# Antibody edits at the surface of a YlmC/YmxH sporulation protein

The target was a sporulation protein of the YlmC/YmxH family from Bacillota. Its site comprised a long loop of hydrophobic and charged residues and an adjoining surface formed partly by strands.

Target sequence: MLLSELAEKEIVNLHDGAKLGTMGESDIRINDQGGIEAIIVSPRANHVWFLAKNSNRENENIVIPWQAVKKIGNEVIIVDIDIPSL

Starting antibody Fv: VH: EVQLVQSGAEVKKPGESLKISCKGSGYTFLNYIIGWVRQMPGKGLEWMGDILVLMSKTTYSEKFKVQVTISADKSISTAYLQWSSLKASDTAMYYCARGPSGFSSDDDEDSFYWGQGTLVTVSS VL: DIVMTQTPLSLSVTPGQPASISCRSSQSLLDSDGDNYLHWYLQKPGQSPQLLIYKASNRASGVPDRFSGSGSGTDFTLKISRVEAEDVGVYYCSQGYELPITFGQGTKVEIK

Modelled complex:
Amino acid sequence: MLLSELAEKEIVNLHDGAKLGTMGESDIRINDQGGIEAIIVSPRANHVWFLAKNSNRENENIVIPWQAVKKIGNEVIIVDIDIPSL
Amino acid sequence: EVQLVQSGAEVKKPGESLKISCKGSGYTFLNYIIGWVRQMPGKGLEWMGDILVLMSKTTYSEKFKVQVTISADKSISTAYLQWSSLKASDTAMYYCARGPSGFSSDDDEDSFYWGQGTLVTVSS
Amino acid sequence: DIVMTQTPLSLSVTPGQPASISCRSSQSLLDSDGDNYLHWYLQKPGQSPQLLIYKASNRASGVPDRFSGSGSGTDFTLKISRVEAEDVGVYYCSQGYELPITFGQGTKVEIK
Repeated sequence: MLLSELAEKEIVNLHDGAKLGTMGESDIRINDQGGIEAIIVSPRANHVWFLAKNSNRENENIVIPWQAVKKIGNEVIIVDIDIPSL
Repeated sequence: EVQLVQSGAEVKKPGESLKISCKGSGYTFLNYIIGWVRQMPGKGLEWMGDILVLMSKTTYSEKFKVQVTISADKSISTAYLQWSSLKASDTAMYYCARGPSGFSSDDDEDSFYWGQGTLVTVSS
Repeated sequence: DIVMTQTPLSLSVTPGQPASISCRSSQSLLDSDGDNYLHWYLQKPGQSPQLLIYKASNRASGVPDRFSGSGSGTDFTLKISRVEAEDVGVYYCSQGYELPITFGQGTKVEIK
């Protein structure tokens, strides 16, 4: 599977059903040996609550360990993490 | 169809506790921020605070930070606004509202939904 | 906190005539992305608020084109080209430039 093919896939959390955006909107942490360690998901800065800028809020990234990836499907990547434990 | 259904009107006495609810349906509840807005009788709108359900992250207006607790229960798609000790000055209409997702690109910028409101009356 | 000031606070309009509501903020609402974080809501009698105009000039979905917004920075205007009976209610401007989110005092629009 090519990295460019991953970019279009939506990340879905099996634990709670959350949709976390696409891989192309996320970042990937890679170690010194070229292995993937984590997917880094950021809140979208241009989306707003009550038309307030998201930059007004404390923004925290969601770090998804690569081990938490359960399935890479045609249109989705299924992960399983307990997000409230952040 | 996206809906926010709030709990029914409340008549309470000063010093009593209260927890009002806002149940979301027709969408993936945890992807969204749920906010609370107060409208005192004959007055304008005041943003009280909100919760990013996914991360259980609350943001409060400083005016309301000590007065109320905002929470959510993901398992039943419900957000809450709670007082430990009501005052007569808490008499107001309370609205919940949901805007577009902070993580997914599924929604347009104008994708807002409001609950029907919960009237809270606090009197002797 | 950003103070939002609406004028007038009350407006009595003959059906079919235009109406104009002013909103002034205590600071600029213009962001570096070129957007003004100024919004207009209508609360009809007995109803929840509804979004009319977002980011100063964009009509929300389903809002009739007789509603228009203009302005930038600190001075904004909502215009109704021809007021209809269904337009009765209280109009609020609000800012989302910084927390806390704040609203104007409201402008009550009535039919003569």

Numbering is sequential along each chain. Structures and outcomes were computed rather than measured, with each effect drawn from a comparison of modelled interfaces.

Initially, target Trp49, Phe50 and Leu51 lay between the two antibody chains, and target Lys53 met the light-chain loops. The heavy-chain loops covered the region around target Ala18, Pro43 and Ile62.

## The strand surface and heavy-chain loops

Candidate 1, with heavy-chain N31M and S105D, scored below the starting design, which remained the current lead. Heavy-chain Asn31 had hydrogen-bonded to the backbone of target Lys19, a role poorly suited to methionine, and an aspartate at 105 may have repelled target Glu25. No reliable pose emerged to support either explanation.

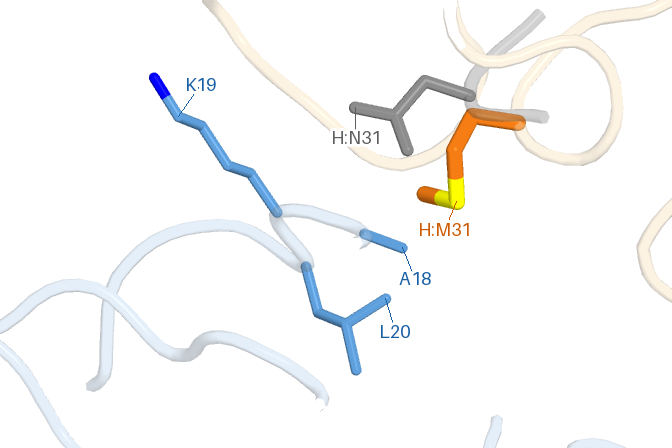
Heavy-chain N31M near target Ala18, Lys19 and Leu20, with the old side chain gray, the new one orange and target residues blue. Only one of the repeated predictions is pictured each time, with dashes for its possible hydrogen bonds; the text goes by what most predictions agree on, which may be fewer bonds.

Candidate 2 combined heavy-chain L54Y, G102S and F112T. Its predicted affinity was higher, and it became the current lead. In CDR-H2, Leu54 had packed against target Ile83. Tyrosine also reached target Ala18, Leu20 and Ile62 and hydrogen-bonded to Asn13 and Asp16. A ring with a polar tip plausibly suited this hydrophobic patch and its polar rim, outweighing the lost backbone bond from position 102 to target Arg44 and the lost loop packing at 112.

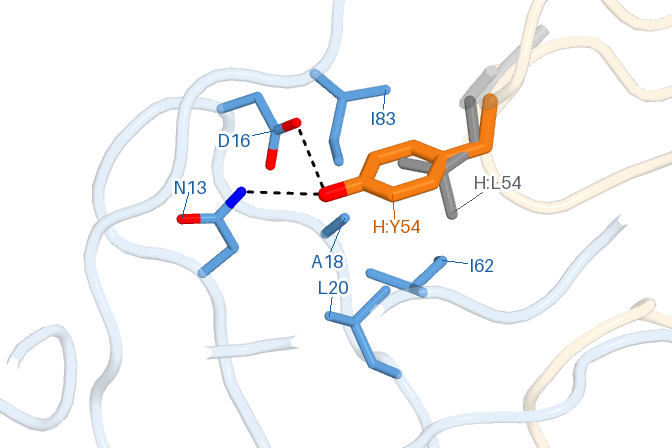
Heavy-chain L54Y among target Asn13, Asp16, Leu20, Ile62 and Ile83.

With heavy-chain L52I and F103L, candidate 3 scored far below the current lead. In CDR-H3, Phe103 had spanned target Leu20, Val41, Pro43 and Ile62. Leucine kept only Leu20, although it added a backbone bond to target Gly21. Position 52 also lost its packing on target Pro43, so the edits probably left this hydrophobic surface poorly covered.

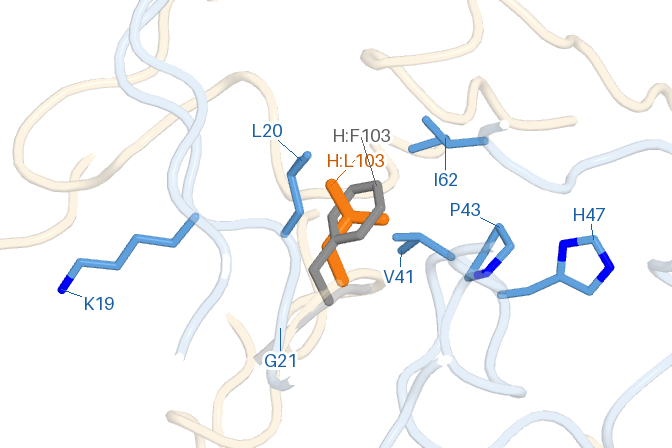
Heavy-chain F103L beside target Leu20, Val41, Pro43 and Ile62.

Heavy-chain N31M, I33Y and E109I made candidate 4 much less likely to bind, by the model. Tyr33 gained packing on target Val48 and Trp49, and Ile109 on target Asn46 and Leu51. However, Met31 gave up the bond to the target Lys19 backbone, and heavy-chain Tyr54 lost hold of target Asp16. These polar losses may have outweighed the added packing.

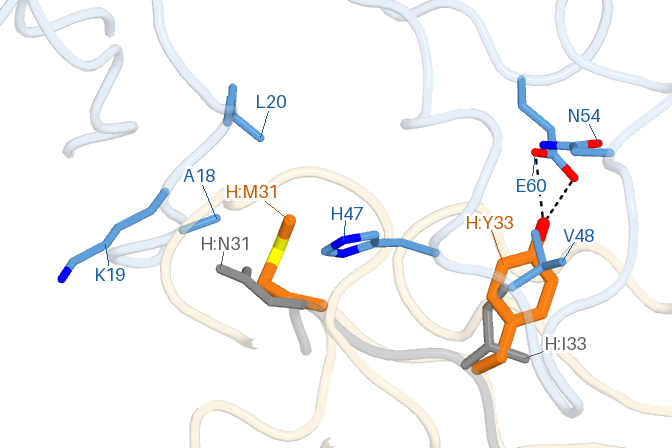
Heavy-chain I33Y and N31M with target Ala18, Lys19, Val48 and Glu60.

Candidate 5 carried heavy-chain S104L and S105E with light-chain G96L, and its predicted affinity was lower. Heavy-chain Ser105 had hydrogen-bonded to target Glu25, whereas glutamate placed a like charge beside it. Leu104 reached target Lys19 and Leu96 reached target Trp49, but the pose shifted. Repulsion, added bulk or both could have been responsible.

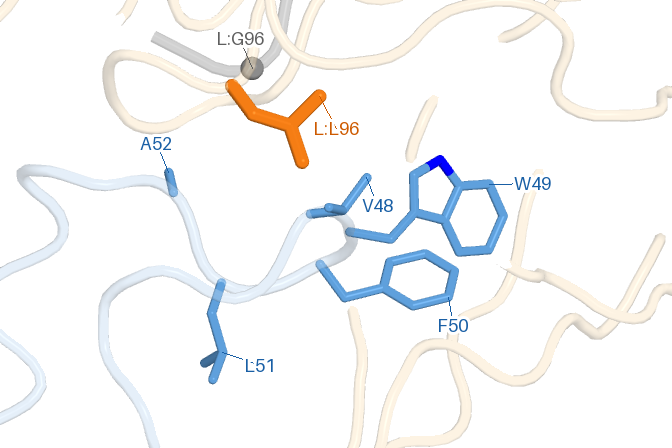
Light-chain G96L beside target Val48 through Ala52.

Candidate 6, with heavy-chain L30S, Y54L and T112L, scored below the current lead. Leu54 retained target Ile62 and Ile83 but lacked tyrosine's hydrogen bonds, while Ser30 only grazed target Asp16 and Ala18, where leucine had packed. New contact between Leu112 and target Phe50 apparently did not compensate.

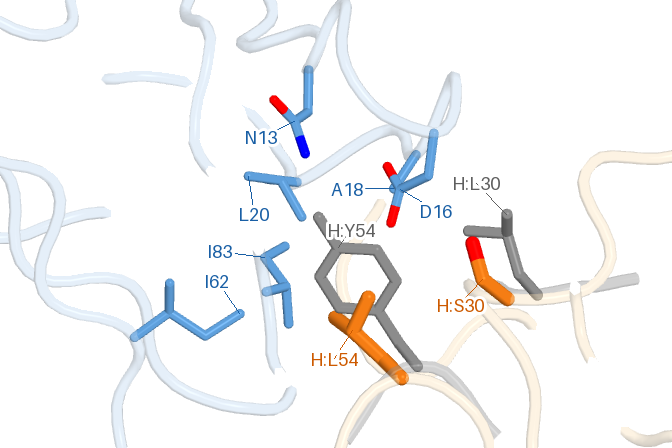
Heavy-chain Y54L and L30S near target Asn13, Asp16, Ala18 and Ile83.

Heavy-chain L30A and S101P lowered predicted affinity in candidate 7. Pro101 made a backbone hydrogen bond to target His47, but Ala30 no longer reached target Asp16 and Ala18. As with serine, a short side chain at 30 seemed to leave this edge uncovered, although proline may also have constrained CDR-H3.

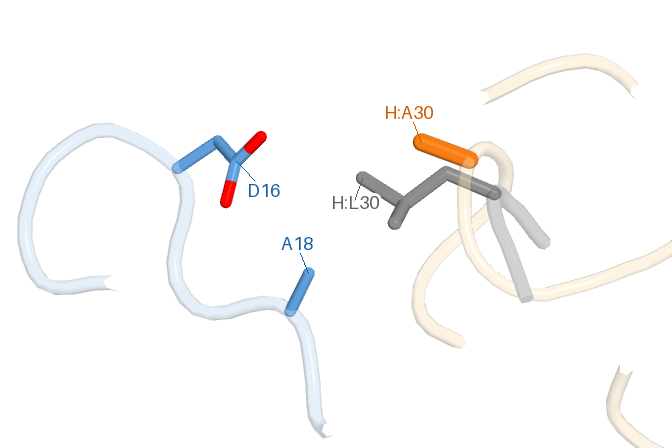
Heavy-chain L30A opposite target Asp16 and Ala18.

Candidate 8 paired heavy-chain L30I with Y54H and scored far below the current lead. It could not be placed with confidence, so its contacts were unknown. Histidine, shorter and more polar than tyrosine, may have been unable to cover the hydrophobic patch while reaching target Asn13 and Asp16.

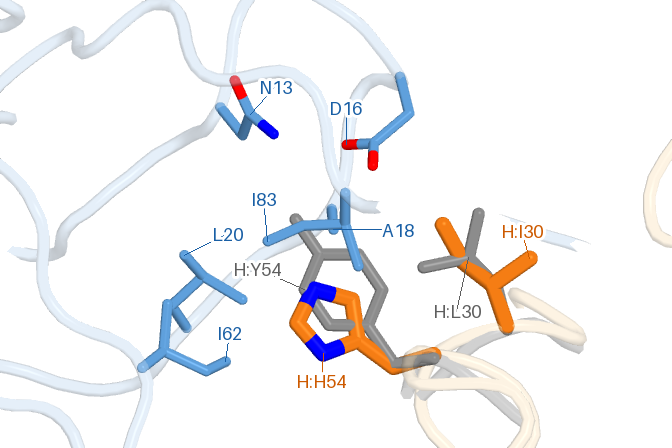
Heavy-chain Y54H and L30I, laid onto the earlier design's pose, near target Asn13, Asp16 and Ala18.

## The long target loop and its flanks

Heavy-chain I33Y, E109I and T112F raised predicted affinity, and candidate 9 replaced candidate 2 as the current lead. All three positions had made little or no contact. Tyr33 now packed against target Val48 and Trp49 and hydrogen-bonded to Glu60, Ile109 met target Asn46 and Leu51, and Phe112 met target Phe50 and Leu51. Fuller coverage of the hydrophobic loop probably helped. Candidate 4 had shared I33Y and E109I, so the difference lay in keeping Asn31, restoring Phe112 or both.

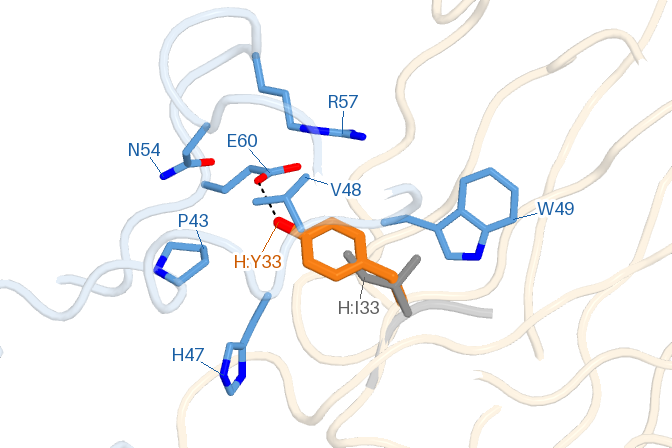
Heavy-chain I33Y among target Val48, Trp49 and Glu60.

Candidate 10, with heavy-chain Y54L and K57R and light-chain Y37L, was far less likely to bind, by the model. The edits removed Tyr54's hydroxyl, the lysine resting on target Glu60 and the light-chain ring lying along target Leu51, Ala52 and Lys53. Without a dependable pose, the cause remained unresolved.

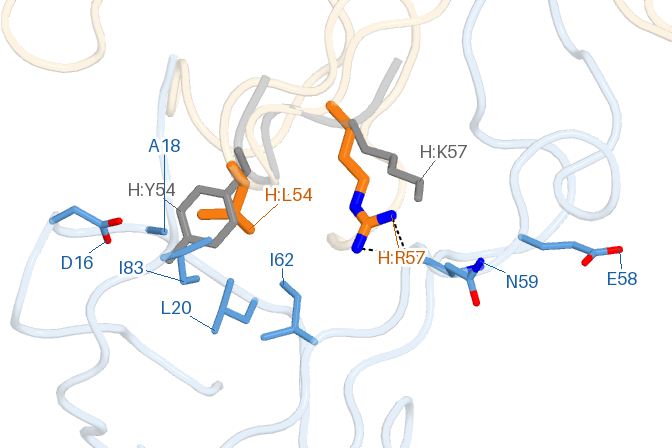
Heavy-chain Y54L and K57R with target Asp16, Glu58, Asn59 and Ile62.

Predicted affinity was much lower for candidate 11, carrying heavy-chain T28N, Y33I and S101L. Ile33 kept target Trp49 but lost Val48 and the bond to Glu60. Leu101 lost a backbone bond to target His47, and Asn28 made only glancing contact. The missing hydrogen bonds offered a plausible explanation.

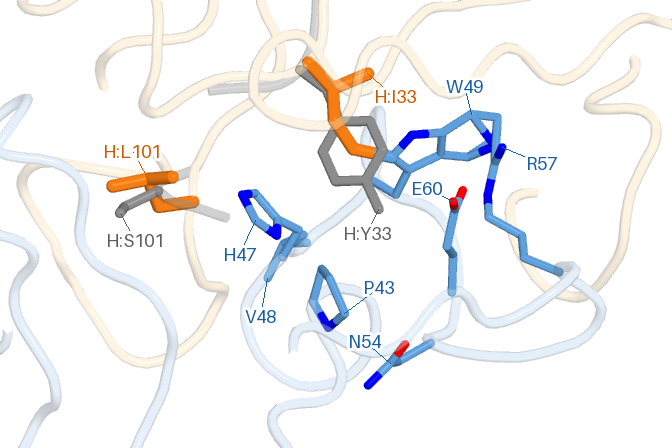
Heavy-chain Y33I and S101L near target His47, Val48, Trp49 and Glu60.

Candidate 12 combined heavy-chain L30K with light-chain H39F, scored above candidate 9 and became the current lead. Leu30 had by then only brushed the target, whereas lysine hydrogen-bonded to the target Asp16 backbone and packed against Ala18. In CDR-L1, Phe39 exchanged histidine's bond to the target Leu51 backbone for packing on target Val48. Lysine's reach or the nonpolar ring could each have contributed.

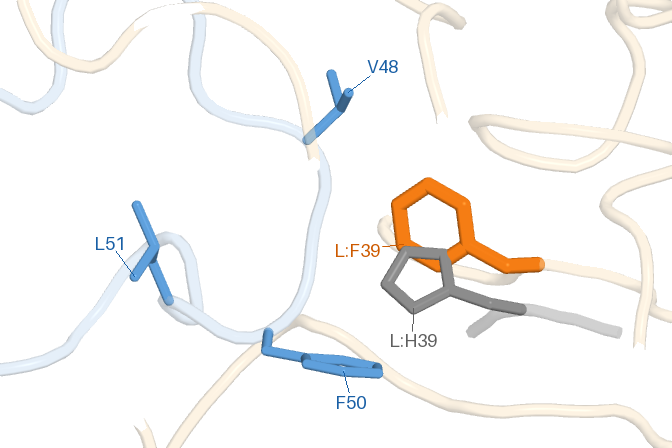
Light-chain H39F beside target Val48, Phe50 and Leu51.

## The light-chain loops and CDR-H2

Heavy-chain G35N and D50P with light-chain Y97R put candidate 13 far below the current lead. Heavy-chain Asp50 had formed a salt bridge with target Arg57, and light-chain Tyr97 had held target Asn54. No trustworthy pose was obtained. Proline removed the bridging charge and may have distorted its strand, while Asn35 may have crowded target Phe50.

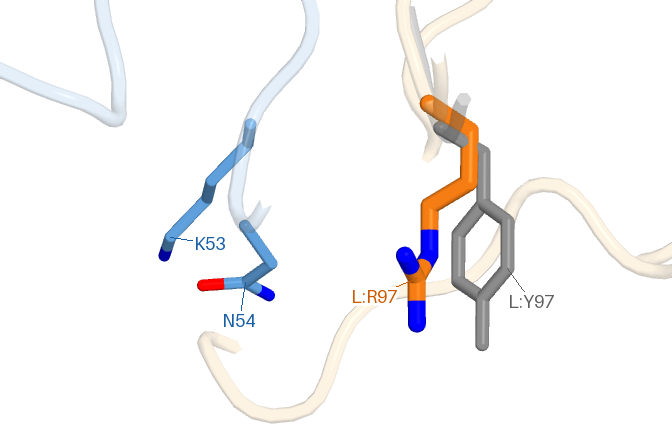
Light-chain Y97R near target Lys53 and Asn54.

Candidate 14, with heavy-chain R98E and light-chain D31Y and F39Q, had much lower predicted affinity. Tyr31 packed against target Leu51 and Lys53 but lost aspartate's salt bridge to Lys53 and hydrogen bond to Asn54. Gln39 added a bond to the target Val48 backbone. Glu98 made no stable contact, so any effect of that charge reversal was probably indirect.

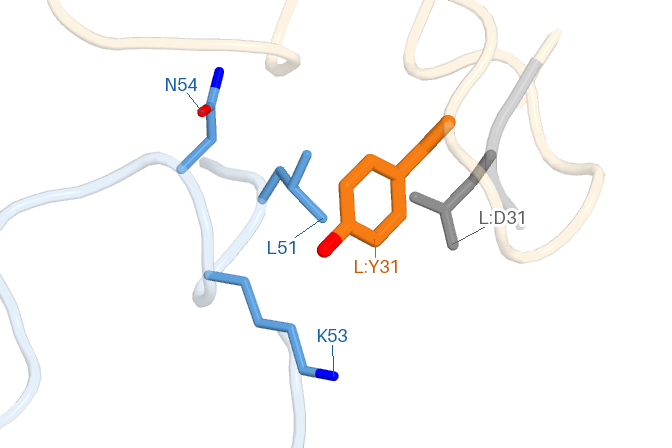
Light-chain D31Y beside target Leu51, Lys53 and Asn54.

With heavy-chain S101T and light-chain D31A, candidate 15 was less likely to bind, by the model. Ala31 still touched target Lys53 but lost the salt bridge and the bond to target Asn54. Position 101 made little contact before or after, which pointed to the missing carboxylate as the likelier cause.

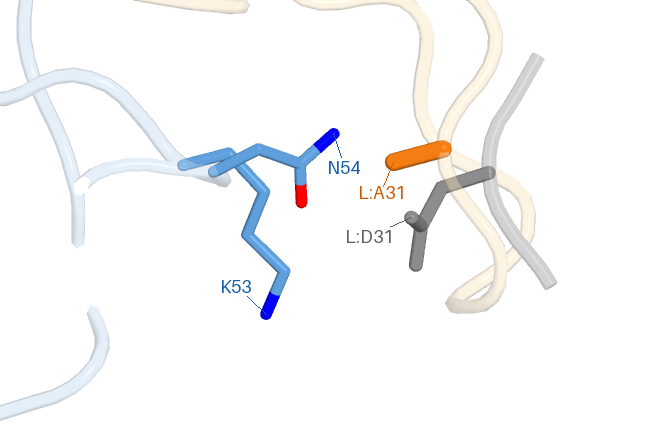
Light-chain D31A opposite target Lys53 and Asn54.

Candidate 16 carried heavy-chain Y54L, T59W and A97M and scored far below the current lead. Its pose was too uncertain to interpret. Thr59 had hydrogen-bonded to target Arg57, and Ala97 had sat against target Trp49 and Phe50. Larger residues may have crowded both places, compounding the removal of Tyr54.

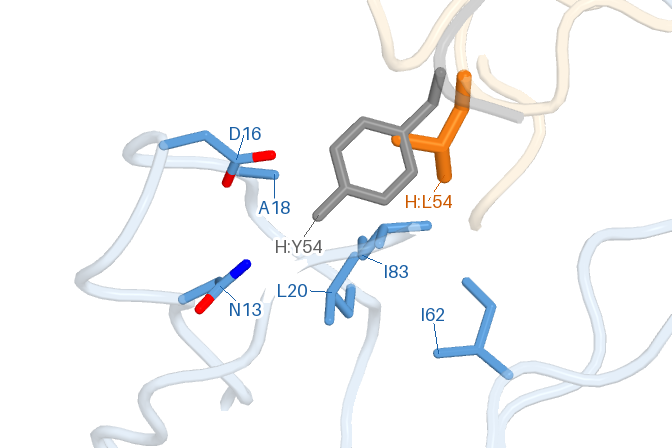
Heavy-chain Y54L among target Asn13, Asp16, Ile62 and Ile83.

Predicted affinity was lower for candidate 17, with heavy-chain T59Q and light-chain G96F. Gln59 stayed against target Arg57 without threonine's hydrogen bond. Phe96 kept the backbone bond to target Lys53 and added packing on Val48 and Trp49. However, light-chain Asp31 lost its bond to target Asn54 and light-chain Ile101 lost target Ala52, suggesting that the ring displaced the loop.

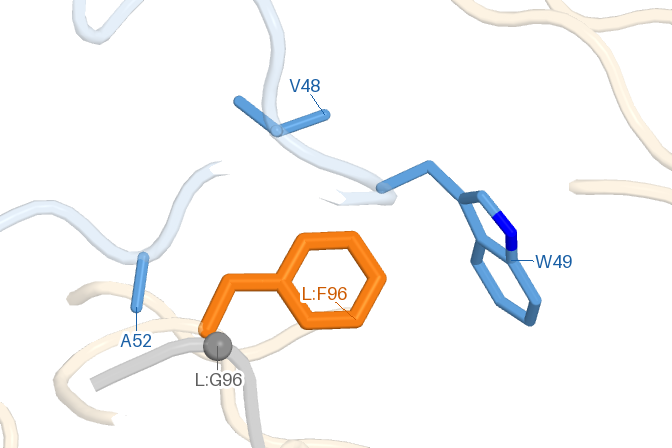
Light-chain G96F near target Val48, Trp49 and Ala52.

Heavy-chain Y33I with light-chain F39H and L99A made candidate 18 far less likely to bind, by the model. Ile33 met target Arg44 and His47 in place of Leu51 and Glu60, and Ala99 scarcely reached target Ala52 and Ser55, where leucine had packed. Heavy-chain Asp50 switched its salt bridge from target Arg57 to Arg44. A new bond from His39 to the target Val48 backbone apparently did not offset these changes.

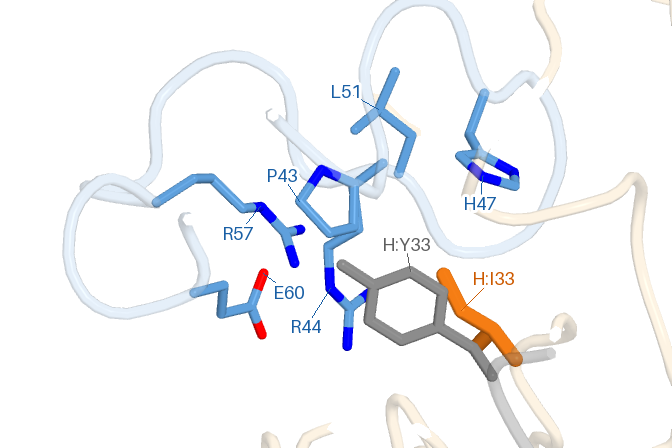
Heavy-chain Y33I with target Arg44, His47, Leu51 and Glu60.

## The interface as a whole

Candidate 12 was the best design and scored far above the start, with moderate confidence in its predicted interface. It carried heavy-chain L30K, I33Y, L54Y, G102S and E109I and light-chain H39F, with heavy-chain position 112 returned to phenylalanine.

Final sequence: VH: EVQLVQSGAEVKKPGESLKISCKGSGYTFKNYYIGWVRQMPGKGLEWMGDILVYMSKTTYSEKFKVQVTISADKSISTAYLQWSSLKASDTAMYYCARGPSSFSSDDDIDSFYWGQGTLVTVSS VL: DIVMTQTPLSLSVTPGQPASISCRSSQSLLDSDGDNYLFWYLQKPGQSPQLLIYKASNRASGVPDRFSGSGSGTDFTLKISRVEAEDVGVYYCSQGYELPITFGQGTKVEIK

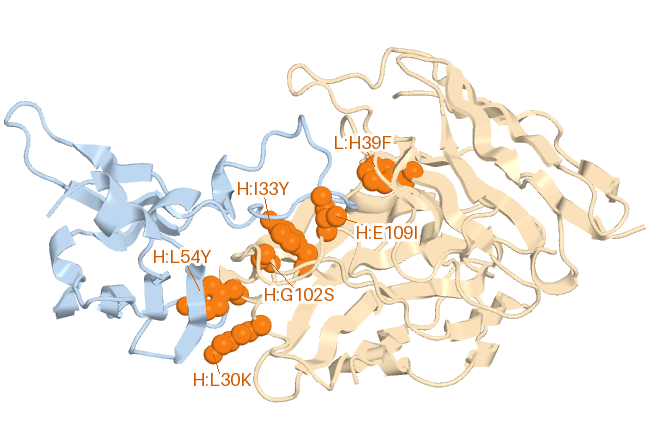
The final complex, with the target pale blue, the binder pale orange and side chains that differ from the start as orange spheres.

Because edits always came in groups, preferences at single positions remained inferences. On the strand surface, the predictions favored heavy-chain Tyr54 for combined packing and hydrogen bonding, Phe103 over the hydrophobic patch and Lys30 reaching the edge, with Asn31 and Ser105 retained.

Around the hydrophobic part of the target loop, they favored aromatic rings at heavy-chain 33 and 112 and light-chain 39, and aliphatic side chains at heavy-chain 109 and light-chain 99. The target's charged residues were best served by polar partners: light-chain Asp31 for Lys53, heavy-chain Asp50 and Thr59 for Arg57, and heavy-chain Tyr33 for Glu60.

The predictions disfavored designs that replaced these partners, shortened heavy-chain 30, placed an acid at heavy-chain 105 beside target Glu25, or enlarged the small residues lining the loop's cleft: heavy-chain Gly35 and Ala97 and light-chain Gly96.